The target is an anti-anti-sigma regulatory factor from Thermaerobacter, or possibly one domain of it. Its binding site is largely helical, with hydrophobic side chains bordered by polar and charged ones.

Target sequence: MDDVLQLPAGSGHRLLLNGDLDFERAERIAAALQRYAGGPVVLDLSRCQFIDSTGIGVLVDALRSYAARGIEVTAVRVRPAVFEVLEIVGAVDVFGRGLFEIVLDEGEDA

Starting minibinder, 69 residues: SRSQLRVLTTLAERIQAYVDLNPGVSARSRELLRQIKAKIAQAQASRDPGELERLIREIRADFMEIFMQ

Predicted starting complex, target first:
Amino acid sequence: MDDVLQLPAGSGHRLLLNGDLDFERAERIAAALQRYAGGPVVLDLSRCQFIDSTGIGVLVDALRSYAARGIEVTAVRVRPAVFEVLEIVGAVDVFGRGLFEIVLDEGEDA
Amino acid sequence: SRSQLRVLTTLAERIQAYVDLNPGVSARSRELLRQIKAKIAQAQASRDPGELERLIREIRADFMEIFMQ
């Protein structure tokens, strides 16, 4: 099972992380996010129940990389528990509250 | 608040464990982590709500500098 599913979404894609963004998956997810070079992207973390410090770093690096490469991130979809961690550490303030979409259900791969 | 401080403390412990296993972590990140731990200790001992909120803001800024490296 792939760690990141790339799904069509409008003129770009939705990158659905298939599990927690944590130490075990961080390197593979980072590589997959960095390989993306298409149009506007939705980063979909709705299947992510937990994010650790390594995972926060991966997410921050990806958002910065996309901005530097001119790839628009239209939304970062997160569950409430992950949003809370990102808010507490200051990431929501840095990237803007409006970027984050709080979702209650896991994202579908179709 | 005290619940926010608890989350930040747990995060600092996790980053310290990573740093202990990874000698390539930058000197700046190690210094920032040291500052975070010192500020957490000050915040845990503080009885002044204003000081607590200031320390939490500083801890957040230090974490984000680590992540934005």

At the start, the binder's first helix set V7, L8, L11 and I15 against target S53, I88 and V89. From the third helix, R60, M64, F67 and M68 covered a surface running from target I88 and V89 to I56, V60 and R64. Each step changed the best design so far. All structures and binding outcomes here were computed, with no measured affinities behind them.

## Step 1: Position 18

With Y18->E in the first helix, the design was predicted to bind better, and the change was kept. Tyrosine had only grazed target T54, whereas glutamate hydrogen-bonded to target S53. That bond apparently outweighed the cost of a negative charge near target D52.

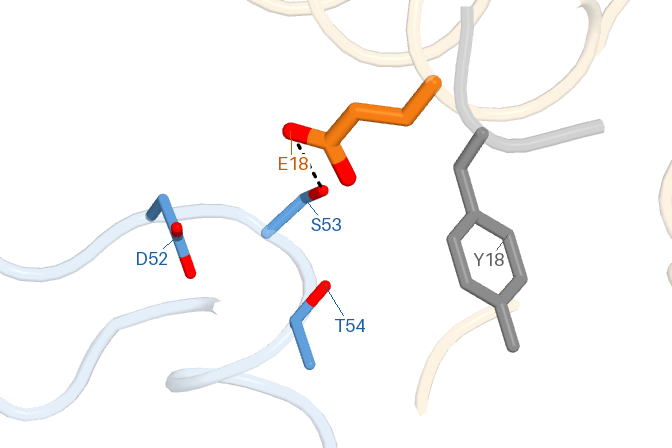
Y18->E beside target D52, S53 and T54, with the old side chain gray, the new one orange and target residues blue. The close-ups each come from a single predicted structure, whose polar contacts are dashed; the discussion ignores those that don't recur across predictions.

## Step 2: Positions 18 and 64

E18->R/M64->S was expected to be a weaker binder and was dropped. E18 had bonded to target S53, and M64, in the third helix, had rested on target V89, G90, A91 and V94. The variant could not be placed reliably, but serine is probably too small and polar for that patch.

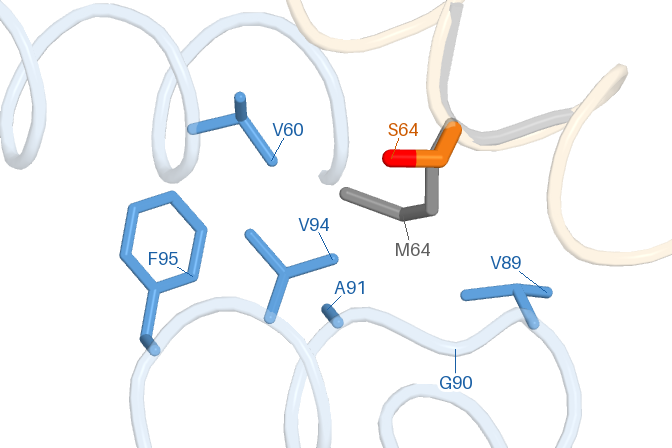
M64->S overlaid on the earlier pose, near target V89, G90, A91 and V94.

## Step 3: Positions 8 and 60

L8->I/R60->I was predicted to bind worse and was set aside. L8 had touched target I88, while R60 had contacted target E87, I88 and V89 and formed a salt bridge with D93. The new binding geometry was uncertain, and either change could have been responsible.

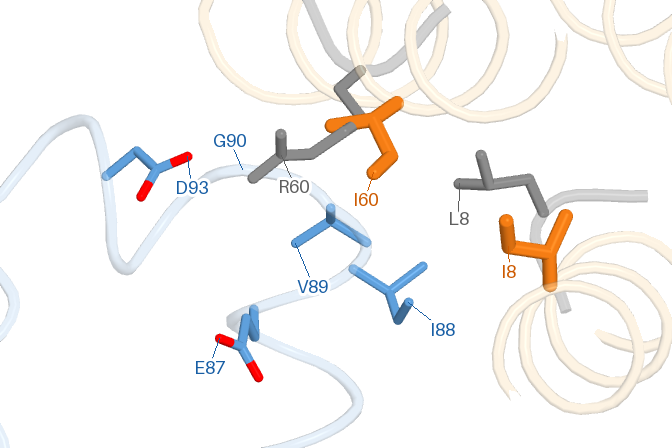
L8->I/R60->I near target E87, I88, V89 and D93.

## Step 4: Positions 67 and 68

F67->L/M68->F, at the end of the third helix, was expected to be a far weaker binder and was discarded. F67 had covered target S53, I56, V60 and V89, and M68 had leaned on target R64 and V94. No dependable model emerged, though moving the aromatic ring one position along may have spoiled the fit.

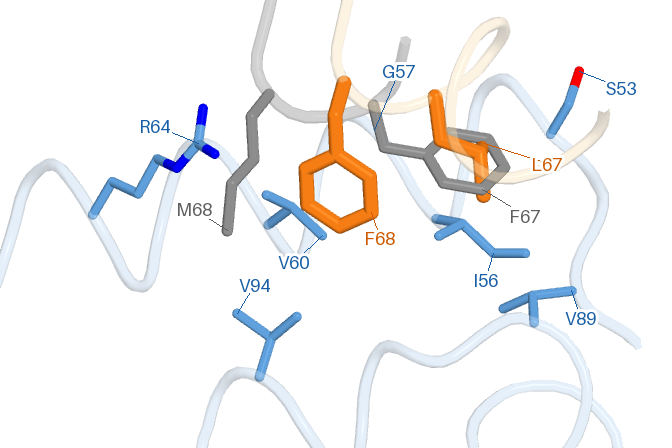
F67->L/M68->F near target I56, V60, R64 and V94.

## Step 5: Positions 18 and 64

The prediction for E18->N/M64->I was worse binding, so neither change stayed. The new contacts were unclear. Asparagine might not reproduce glutamate's bond to target S53, and branched isoleucine might follow target V89, G90 and A91 less closely than flexible methionine.

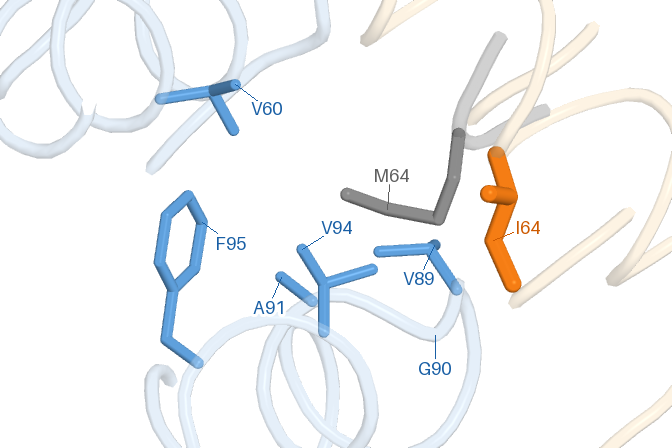
M64->I beside target V89, G90, A91 and V94.

## Step 6: Position 67

F67->Y was expected to be a stronger binder and became the best design so far. The ring still lay against target I56 and V60, now met G57, and gained a hydrogen bond to the backbone of target S53. Tyrosine's hydroxyl likely added a polar anchor to the aromatic packing. Elsewhere, binder Q4 and F63 picked up contacts with target I88 and V89, respectively.

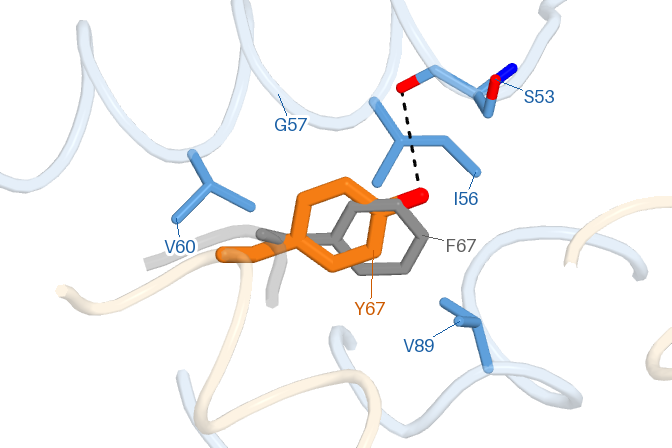
F67->Y among target S53, I56, G57 and V60.

## Step 7: Positions 67 and 68

Y67->Q/M68->Y was predicted to bind much worse and went no further. Its placement was unreliable, but glutamine removed the ring that had covered target I56, G57 and V60. Tyrosine may also have been too bulky where M68 had met target R64, V94 and F95.

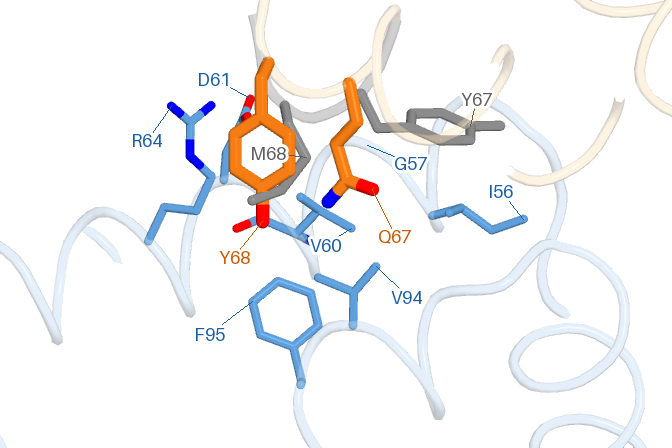
Y67->Q/M68->Y overlaid on the earlier pose, near target I56, V60, R64 and F95.

## Step 8: Position 7

V7->N, in the first helix, gave what was expected to be a weaker binder, so valine stayed. Both side chains touched target I88, but a polar amide is probably a poorer partner for isoleucine. Binder Q4 and R60 also stopped packing against I88, and E18 lost a bond to target T54, although R60 gained a salt bridge to target E87.

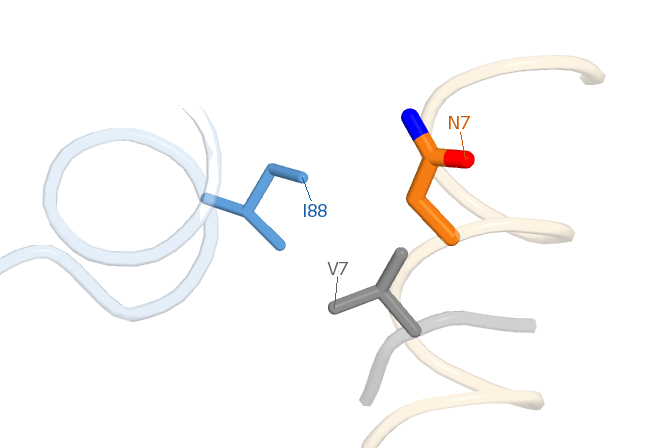
V7->N next to target I88.

## Step 9: Positions 4 and 60

Q4->V/R60->A was predicted to bind far better, and both changes were carried forward. Valine kept glutamine's contact with target I88. Alanine still touched target V89 but gave up arginine's packing and backbone hydrogen bond with I88. Small nonpolar residues may suit this greasy patch, but the contacts neither explain so large a gain nor show which change supplied it.

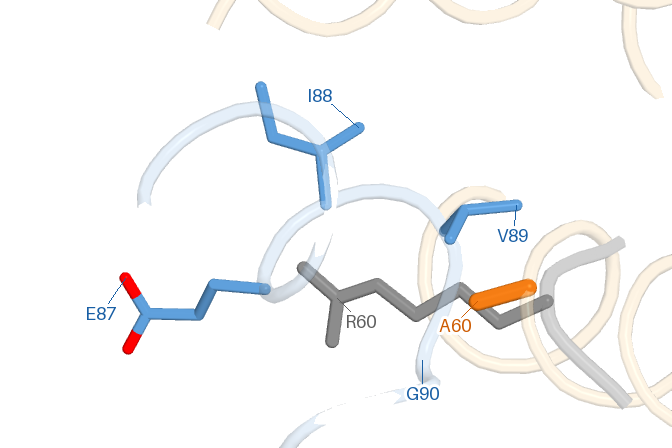
R60->A beside target E87, I88, V89 and G90.

## Step 10: Positions 64 and 67

Much worse binding was predicted for M64->S/Y67->T, which was rejected. M64 had spanned target V89, G90, A91 and V94, and Y67 had covered target I56, G57 and V60. Two small polar residues presumably left both patches bare, although the model was too uncertain to show it.

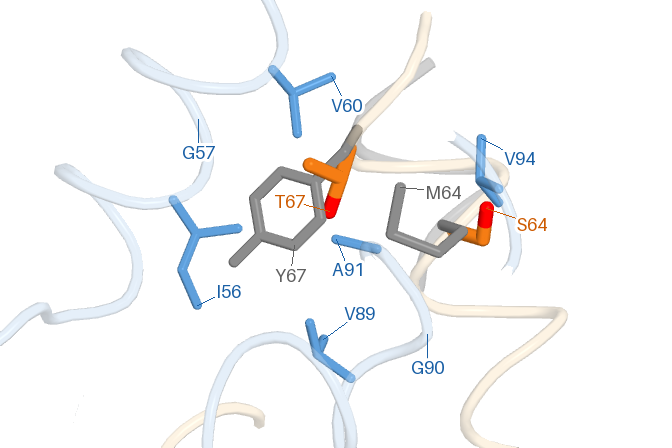
M64->S/Y67->T overlaid on the earlier pose, near target I56, V60, V89 and V94.

## Step 11: Position 60

A60->P was predicted to bind about equally well, and alanine remained. Both residues touched target V89. Proline often strains a helix, but no net cost was evident here.

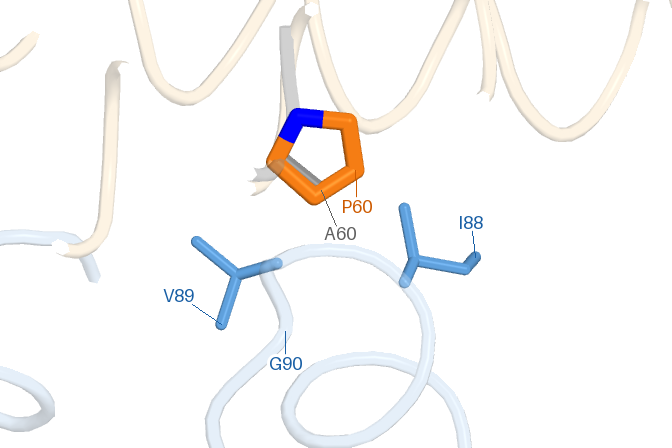
A60->P beside target I88, V89 and G90.

## Step 12: Position 67

Y67->L was expected to be a far weaker binder, so tyrosine stayed. The new contacts could not be assigned, but leucine has neither a flat ring for target I56, G57 and V60 nor a hydroxyl for the S53 backbone. Hydrophobicity alone seemed insufficient.

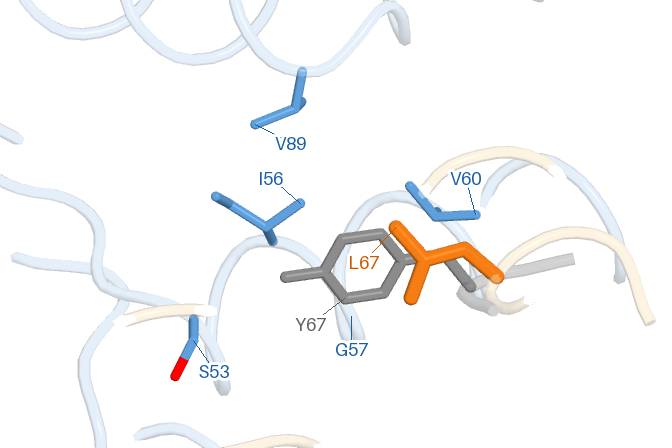
Y67->L among target S53, I56, G57 and V60.

## Step 13: Positions 3 and 15

S3->H/I15->M, both in the first helix, was predicted to bind better and was adopted. S3 had made no consistent contact, whereas histidine hydrogen-bonded to target E84. I15 had only brushed target S53, while methionine settled against it with a backbone hydrogen bond. Binder L11 also reached target V85. Either change could have helped.

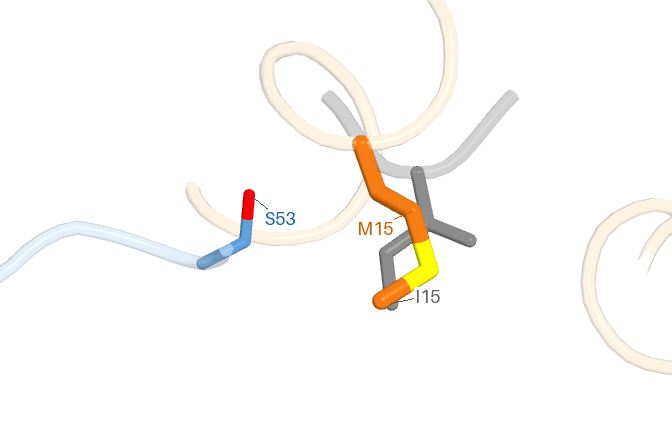
I15->M next to target S53.

## Step 14: Positions 14 and 63

R14->M/F63->L left predicted binding about the same and was not kept. Methionine preserved arginine's packing against target F23 and S53 but exchanged the salt bridge with D52 for simple contact. Leucine, like phenylalanine, touched target V89. Gains and losses elsewhere may have balanced: binder M64, for example, reached target V60 but left G90.

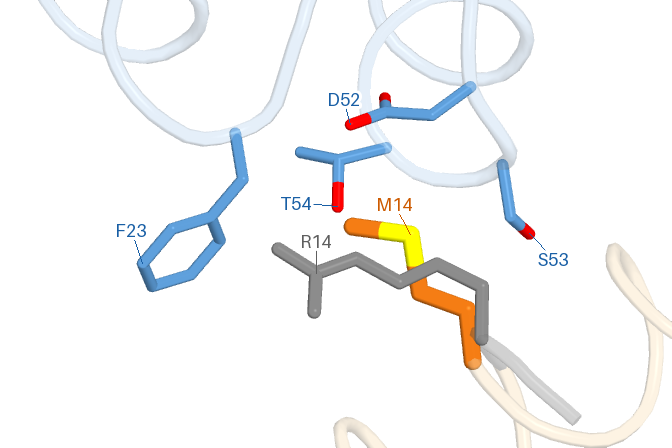
R14->M near target F23, D52 and S53.

## Step 15: Positions 4 and 18

V4->T/E18->D was expected to be a stronger binder and became the best design so far. Threonine maintained the contact with target I88. Glutamate had bonded to target S53 and T54, while the shorter aspartate bonded only to T54 and no longer crowded target D52. Reduced repulsion is a plausible reason, though neither change was tested alone. Binder L11 also gained a backbone hydrogen bond with target S53.

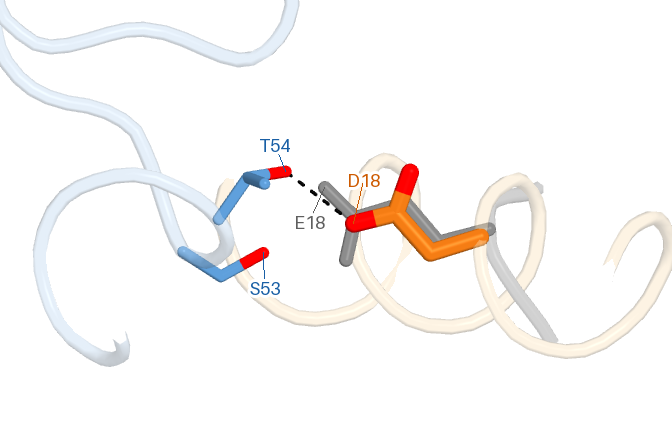
E18->D beside target S53 and T54.

## Step 16: Position 60

With A60->I, predicted binding hardly moved, and alanine was retained. Alanine had sat against target V89, while isoleucine only skimmed I88, V89 and G90, and binder T4 lost its contact with I88. This tolerance suggests that L8->I contributed to the loss in step 3, although the surrounding sequence differed.

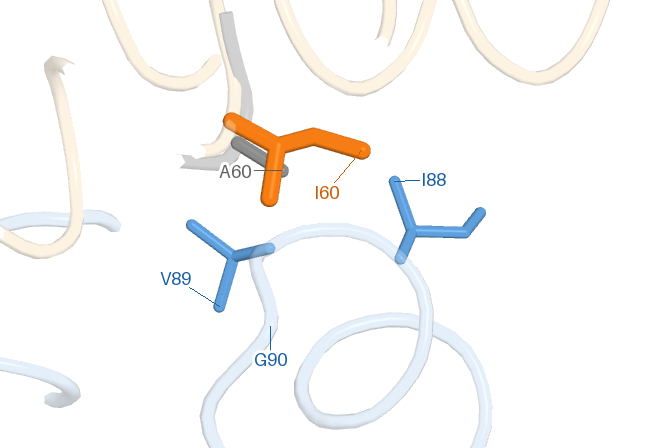
A60->I beside target I88, V89 and G90.

## Step 17: Position 4

T4->Y was expected to bind about as well, so threonine stayed. Both residues rested on target I88, and the larger ring found no additional partner.

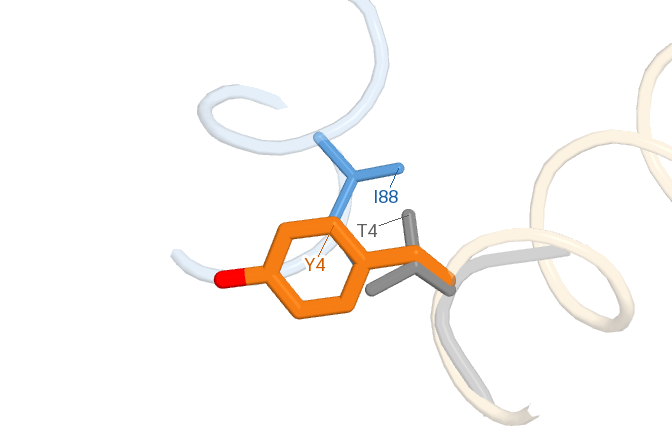
T4->Y next to target I88.

## Step 18: Position 67

Y67->D was predicted to bind far worse and was discarded. Tyrosine had bonded to the backbone of target S53 and covered I56, G57 and V60. The variant had no trustworthy placement, but a short, charged side chain is probably ill suited to that mostly nonpolar surface.

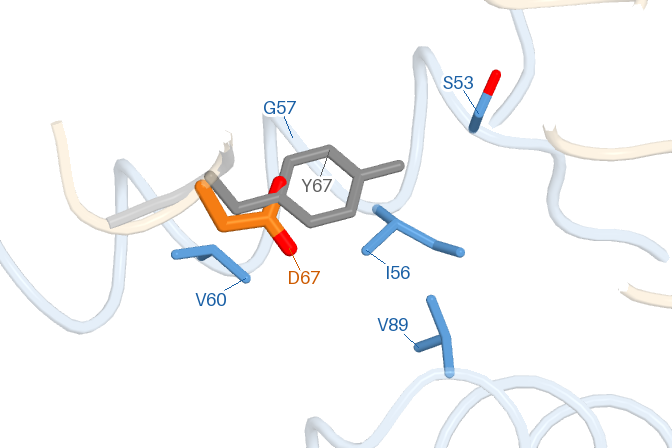
Y67->D overlaid on the earlier pose, near target S53, I56, G57 and V60.

## The best design and what the target wants

The design from step 15 ranked highest and was predicted to bind far better than the start. It carried S3->H/Q4->T/I15->M/Y18->D/R60->A/F67->Y.

Final sequence: SRHTLRVLTTLAERMQADVDLNPGVSARSRELLRQIKAKIAQAQASRDPGELERLIREIAADFMEIYMQ

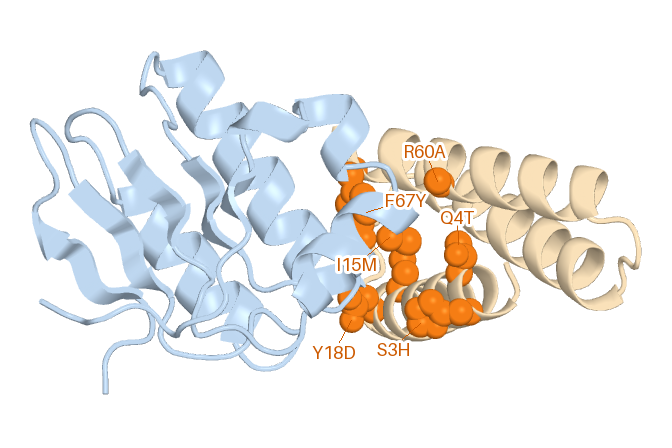
The final complex, with the target pale blue, the binder pale orange and side chains that differ from the start as orange spheres.

The predictions favor an aromatic residue at binder position 67, preferably tyrosine, to cover target I56, G57 and V60 and bond to the S53 backbone. Every variant lacking that ring was predicted to bind far worse. They also favor keeping methionine at binder positions 64 and 68, around target V94, although those were only changed in pairs.

Around target V85, I88 and V89, the models favor retaining the binder's nonpolar V7, L8 and L11, though only V7 was tested alone. Binder positions 4 and 60 were more forgiving: threonine and tyrosine were comparable at 4, as were alanine, proline and isoleucine at 60. At the polar edges, the favored design paired H3 with target E84, M15 with S53 and D18 with T54.

The predictions argue against losing the ring at binder position 67 or placing asparagine at 7. More tentatively, they disfavor a small or branched residue at 64, arginine at 60, and a negative charge close to target D52.